# Sequence changes in a minibinder against a Belliella DUF4136 domain-containing protein

Target sequence: MMKSTVYSIFAASILLLSSCASSKFKTNGTDPSTITELSILEPVSYIHGINKGNQSELSDSLSFYSQVLWTDVIKQNQYRLPKISKLNIDDVHESSIIAQQTVEFLDMLAVSKNIQNVPVPPMVIAALDAEQSRYGLLSVHSGFTRRKGNYTGQILKSIGIGVLTMGMYYPVPSKSNSTLFIAIVDNQTSQPVFFKTSTLMDKEPLDPKVLNKQLDKLFKGYFW

Starting binder: QRILSAAEYYFELYQMARPIVEYLADQNGIELSDEEREEAIQKMIAYLDENYPAFRRFRRLRQ

Structure prediction before any mutation:
Amino acid sequence: MMKSTVYSIFAASILLLSSCASSKFKTNGTDPSTITELSILEPVSYIHGINKGNQSELSDSLSFYSQVLWTDVIKQNQYRLPKISKLNIDDVHESSIIAQQTVEFLDMLAVSKNIQNVPVPPMVIAALDAEQSRYGLLSVHSGFTRRKGNYTGQILKSIGIGVLTMGMYYPVPSKSNSTLFIAIVDNQTSQPVFFKTSTLMDKEPLDPKVLNKQLDKLFKGYFW
Amino acid sequence: QRILSAAEYYFELYQMARPIVEYLADQNGIELSDEEREEAIQKMIAYLDENYPAFRRFRRLRQ
Repeated sequence: MMKSTVYSIFAASILLLSSCASSKFKTNGTDPSTITELSILEPVSYIHGINKGNQSELSDSLSFYSQVLWTDVIKQNQYRLPKISKLNIDDVHESSIIAQQTVEFLDMLAVSKNIQNVPVPPMVIAALDAEQSRYGLLSVHSGFTRRKGNYTGQILKSIGIGVLTMGMYYPVPSKSNSTLFIAIVDNQTSQPVFFKTSTLMDKEPLDPKVLNKQLDKLFKGYFW
Repeated sequence: QRILSAAEYYFELYQMARPIVEYLADQNGIELSDEEREEAIQKMIAYLDENYPAFRRFRRLRQ
């Protein structure tokens, strides 16, 4: 009895540790020490709630909360990053197009062996140039959270999350998860500089501790 | 596009904050009284407001 219980706890702990997946980062060879400032573009977030019927629904409010949390996690880590500034885009139409282009761009980076060959979206370059910023940080946060209670009144907007983004949206996962995609782009060369993903299975996508752990993994070997 | 009035801005933040508070209460197994819920919503609005101007995704185009 006790041996069986101990093995189950130990096996579950090992599986949870093994589910911390991350890919090797991709780079164009830019020395990270030469990146002295990063302009953060607005994160693009797609957070789904999974209901008791095992149906997933995109949540505008939770997706917005993700954008705020991820930005906050980055700012809290300013002490070990290049100087962080936020790139403000006041035009809602421009911001929406940049968000769509960002998703498509990061999806292409994920499948490319040599990221130098993936064109940086022109509107991202234009936004950086308008602020006289050289390096931009692009983020996509995709996540699922399994609802437990009387959560109702969710407004669904599933448009803009295609079957080609991240691959994580087709099967409804049994557990919560959090996936982050980030890229650094260079306005001077119009090239991708850095790309990395982090996926944590069975972790809450809207937990700041989870996001902070993912930030640690994302820049490991590059900025730290 | 038009700049939102203070009332429109607050209303947008409230509409975002309420579902987030309900989500967090559910995730933590917390039941909130109506007064506690409103207090939590106001704290969430304050947190979101710190970052909302940088993220204009929910602002509607107005002409």

All structures and outcomes described here are computed predictions, and none has been confirmed by experiment.

## Y to N at position 23, R to K at position 57

In the starting binder, Y23 on the first helix packs against target L62, T145 and L206 and hydrogen-bonds to T145 and E204. Binder loop residue R57 grazes target E42 and V92. Predicted affinity falls sharply with these changes, and no reliable pose emerges. Asparagine is probably too short to replace both the tyrosine ring and its hydroxyl.

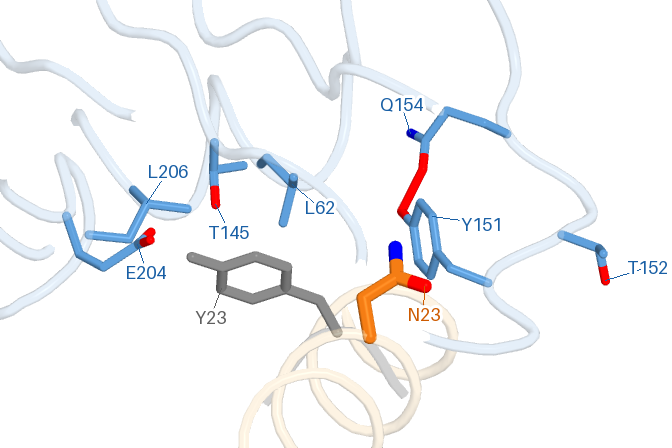
Y to N at position 23 is overlaid on the earlier pose, with the old side chain gray, the new one orange and target residues, including L62, T145 and E204, blue. Each close-up shows one of several predicted models, with close polar atoms joined by dashes; some don't hold up in repeat predictions, and the text doesn't count them.

## I to L at position 20, R to A at position 56

The binder's I20, on the first helix, rests on target S61 and Y65, while its loop residue R56 brushes target D90. The pair is predicted to be deleterious, leaving the placement uncertain. Altered branching or the lost positive charge could be responsible.

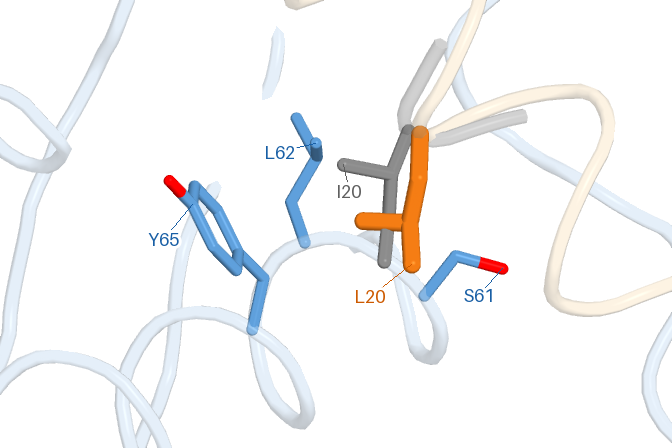
I to L at position 20 appears with target S61, L62 and Y65.

## I to M at position 20, R to K at position 59

This trial again alters the contact with target S61 and Y65; binder loop residue R59 has no steady partner. The variant is less likely to bind, by the model, and lacks a dependable pose. Flexible methionine may fit less well than compact isoleucine.

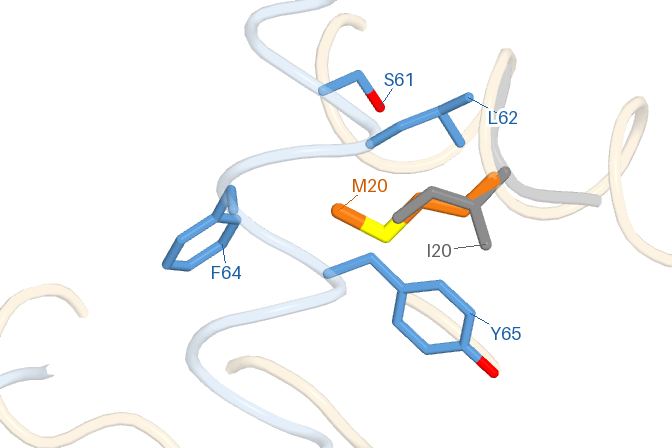
I to M at position 20 is shown with target S61, F64 and Y65.

## L to R at position 24, F to Y at position 55

The binder's L24, on the first helix, touches target Y65, and its loop residue F55 touches target E42 and P43. The changes are predicted to be neutral and are not kept. Binder R24 packs against and hydrogen-bonds to target Y65, while Y55 moves to target F64. Losses elsewhere, including binder D26 against target G149, may offset these gains.

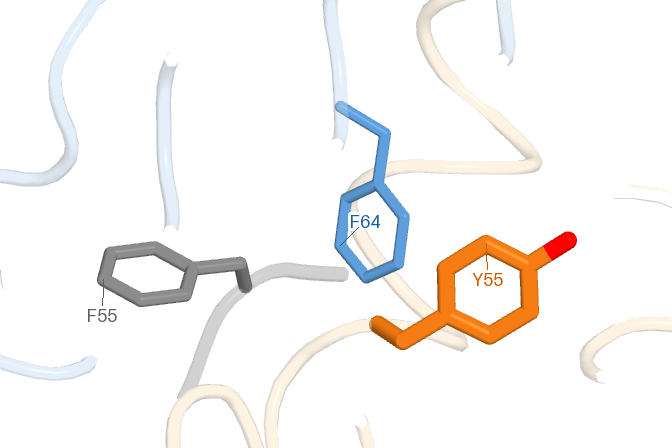
F to Y at position 55 appears beside target F64, with the old binder overlaid on the new pose.

## L to S at position 48, R to S at position 57

Binder L48, on the second helix, lies against target F64 and V68, whereas R57 makes only glancing contact. The pair is predicted to be strongly deleterious, with no settled pose. Small, polar serine at 48 probably covers this hydrophobic patch poorly.

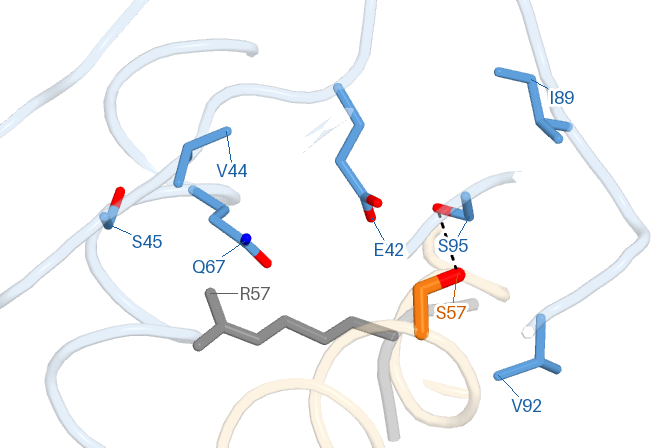
R to S at position 57 is drawn with target E42, I89 and V92.

## E to F at position 12, M to N at position 16

On the binder's first helix, E12 has no steady partner and M16 touches target S61 and F64. Predicted affinity rises, and this variant becomes the current lead. Both new residues pack against target F64, and N16 hydrogen-bonds to target S61. The backbone of binder Y52 also gains a hydrogen bond to target K86. Aromatic packing beside a polar match plausibly helps, though neither change is tested alone.

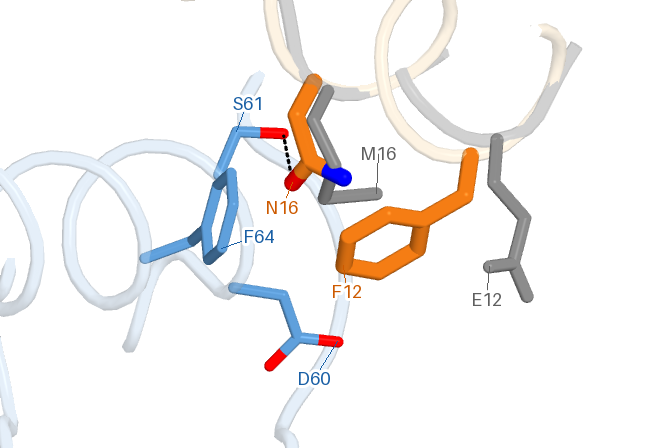
E to F at position 12 and M to N at position 16 appear with target D60, S61 and F64.

## F to M at position 12, L to M at position 48

Binder F12 and L48 both touch target F64, and L48 also meets target V68. By the model, the variant is much less likely to bind, and its position is unresolved. Two flexible methionines may enclose F64 less firmly.

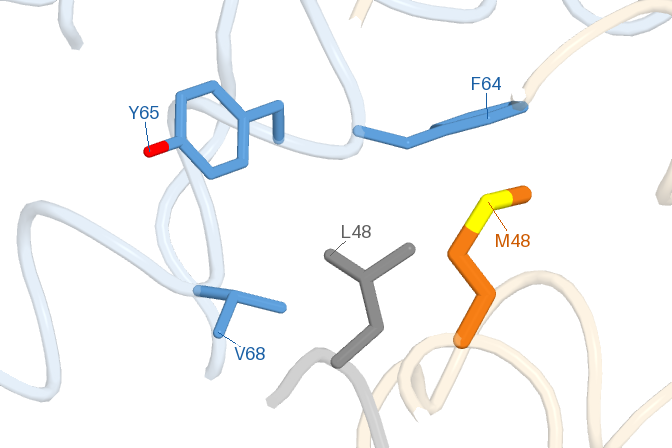
L to M at position 48 is shown with target F64, Y65 and V68.

## R to K at position 56, R to E at position 57

In the current lead, R56 and R57 form salt bridges with target E42 and D90, respectively. Predicted affinity falls steeply, and no reliable pose remains. Lysine preserves the charge, so repulsion between the new glutamate and this acidic surface is the likelier cause.

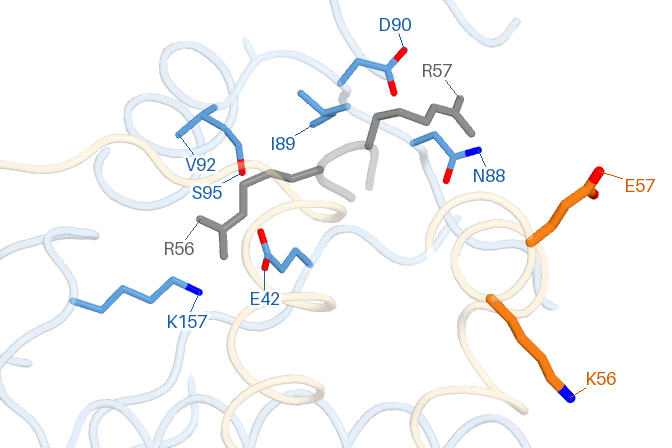
R to K at position 56 and R to E at position 57 are overlaid on the earlier pose near target E42 and D90.

## Q to N at position 1, Q to W at position 27

The binder's terminal Q1 touches target D91. Its Q27, on the first helix, hydrogen-bonds to target T145 and lies against K148. The changes are predicted to be strongly deleterious, leaving contacts uncertain. Bulky tryptophan may not fit the polar site that glutamine occupies.

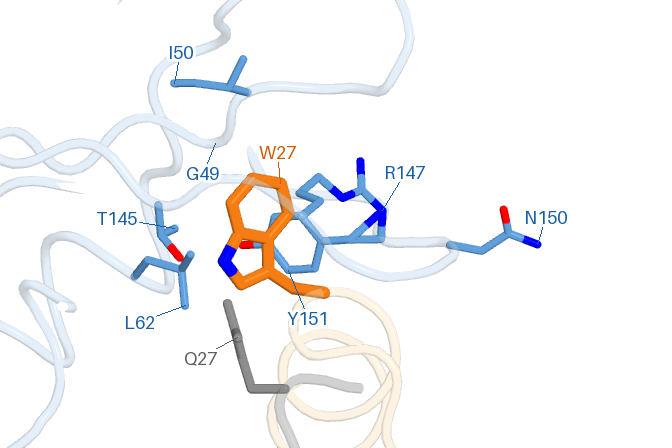
Q to W at position 27 is overlaid on the earlier pose near target T145, R147 and Y151.

## I to L at position 20, A to V at position 54

Binder I20 sits against target S61 and Y65, while A54 in the binder's loop skims target K86 and N88. Predicted affinity falls. The pose shifts: L20 still meets target Y65 and hydrogen-bonds to S61 through its backbone, and V54 reaches target F64. Binder N16 and Y52 lose their hydrogen bonds to target S61 and K86, which may outweigh new salt bridges elsewhere.

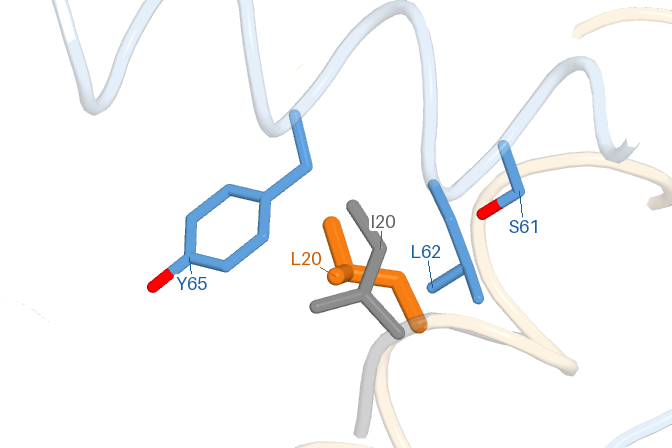
I to L at position 20 is drawn beside target S61, L62 and Y65.

## L to F at position 48, F to P at position 55

Binder L48 contacts target F64 and V68. Binder F55 lies along target I40 to P43 and shares a backbone hydrogen bond with I89. The pair is predicted to be beneficial and joins the current lead. F48 spans target F64, Y65 and V68, whereas P55 only grazes target N88. Broader aromatic coverage may explain the gain, although proline could also help by stiffening the loop.

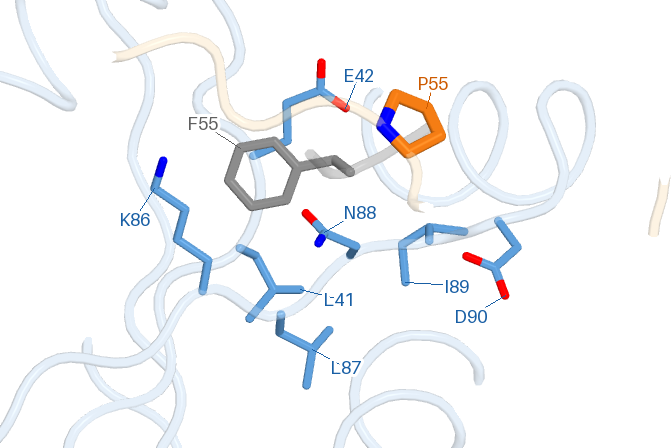
F to P at position 55 appears with target E42, N88 and I89.

## Q to M at position 27, F to L at position 48

Binder Q27 hydrogen-bonds to target T145, and binder F48 covers target F64, Y65 and V68. Binding becomes far less likely, by the model, with no dependable pose. Methionine cannot reproduce glutamine's hydrogen bonding, and leucine, though tolerated in earlier leads, offers less surface; both may contribute.

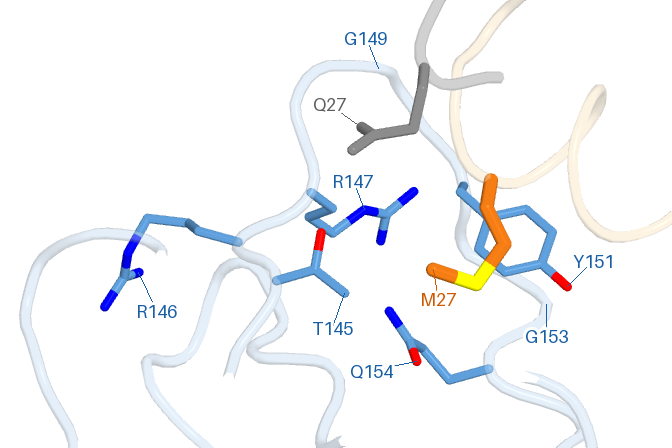
Q to M at position 27 is overlaid on the earlier pose near target T145, R146 and R147.

## N to I at position 51, Y to M at position 52

Binder N51, ending the second helix, touches target D72 and hydrogen-bonds to K75; binder Y52 touches target F64. Predicted affinity is essentially unchanged, so the current lead stays. Both new side chains reach target V68 and T71, but binder I20 loses target L62 and binder F48 loses target Y65. Packing appears to be redistributed without net benefit.

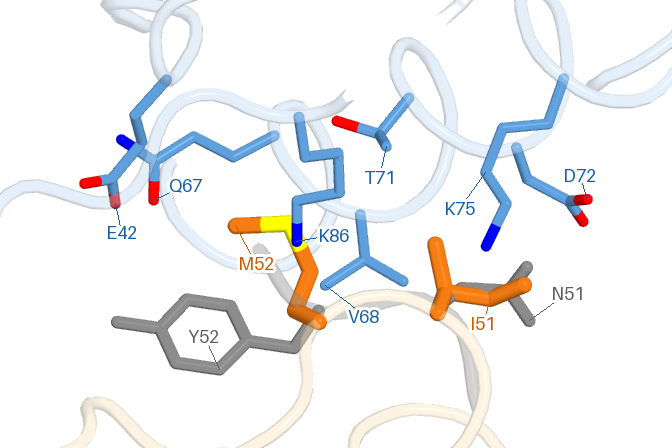
N to I at position 51 and Y to M at position 52 appear with target V68, T71 and D72.

## F to V at position 48, R to F at position 57

Binder F48 rests on target F64, Y65 and V68, and binder R57 on target D90 and V92. Predicted affinity falls markedly, and the binder cannot be placed reliably. Valine probably underfills the hydrophobic patch, while phenylalanine at 57 removes a charge suited to its acidic surroundings.

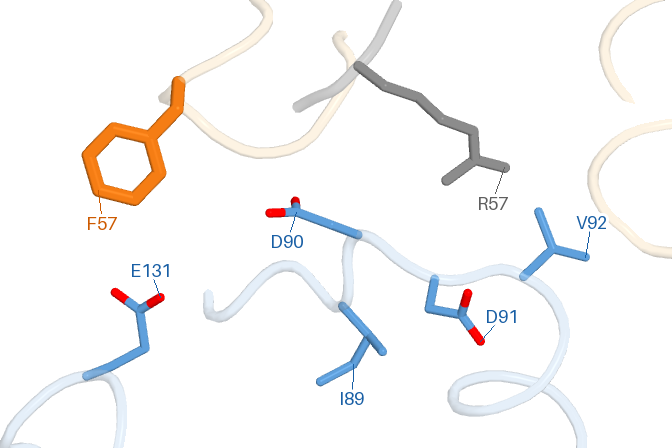
R to F at position 57 is overlaid on the earlier pose near target D90, V92 and E131.

## A to Q at position 54, R to L at position 62

In the binder's closing loop, A54 lightly touches target N88 and R62 has no steady partner. The variant is more likely to bind, by the model, and becomes the current lead. Q54 packs against target E42, N88 and I89 and hydrogen-bonds to the backbone of L87 and I89. Binder L62 makes no lasting contact, so the glutamine's reach and amide group offer the likelier explanation, though its effect is not isolated.

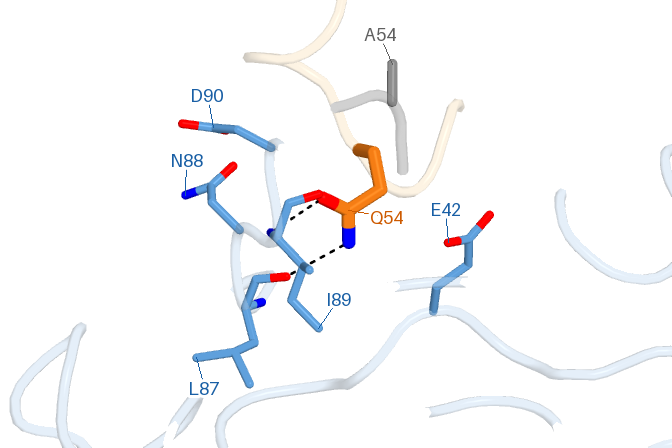
A to Q at position 54 is shown with target E42, L87, N88 and I89.

## Final design and target preferences

The best design carries F12, N16, F48, Q54, P55 and L62. Its predicted affinity is far above that of the start, and its interface is modelled with confidence.

Final binder: QRILSAAEYYFFLYQNARPIVEYLADQNGIELSDEEREEAIQKMIAYFDENYPQPRRFRRLLQ

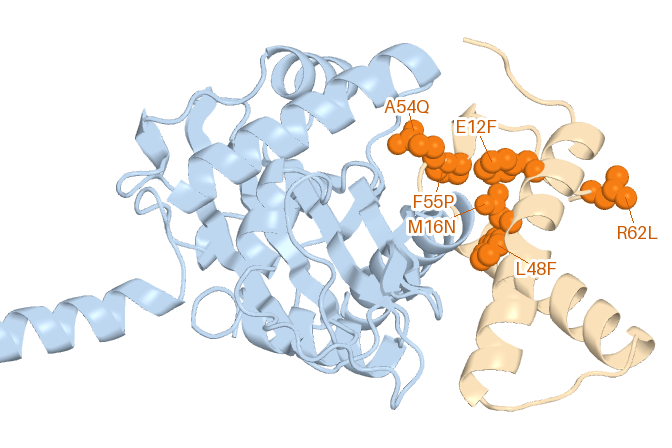
The final complex shows the target in pale blue and the binder in pale orange, with side chains that differ from the start as orange spheres.

The predictions favor hydrophobic coverage of the target helix bearing F64, Y65 and V68, using aromatic residues at binder positions 12 and 48 and isoleucine at 20, alongside N16. On one flank, they favor binder Y23 and Q27 as hydrogen-bond partners for target T145 and E204. On the other, they favor binder Q54 against the target's loop backbone, with R56 and R57 meeting the target's acidic E42, D90 and E131.

Because every change is tested in a pair, single-position preferences remain inferences. With that limit, the predictions argue against small or flexible residues at 48, leucine or methionine at 20, a short side chain at 23, hydrophobic residues at 27, and loss of positive charge at 56 or 57.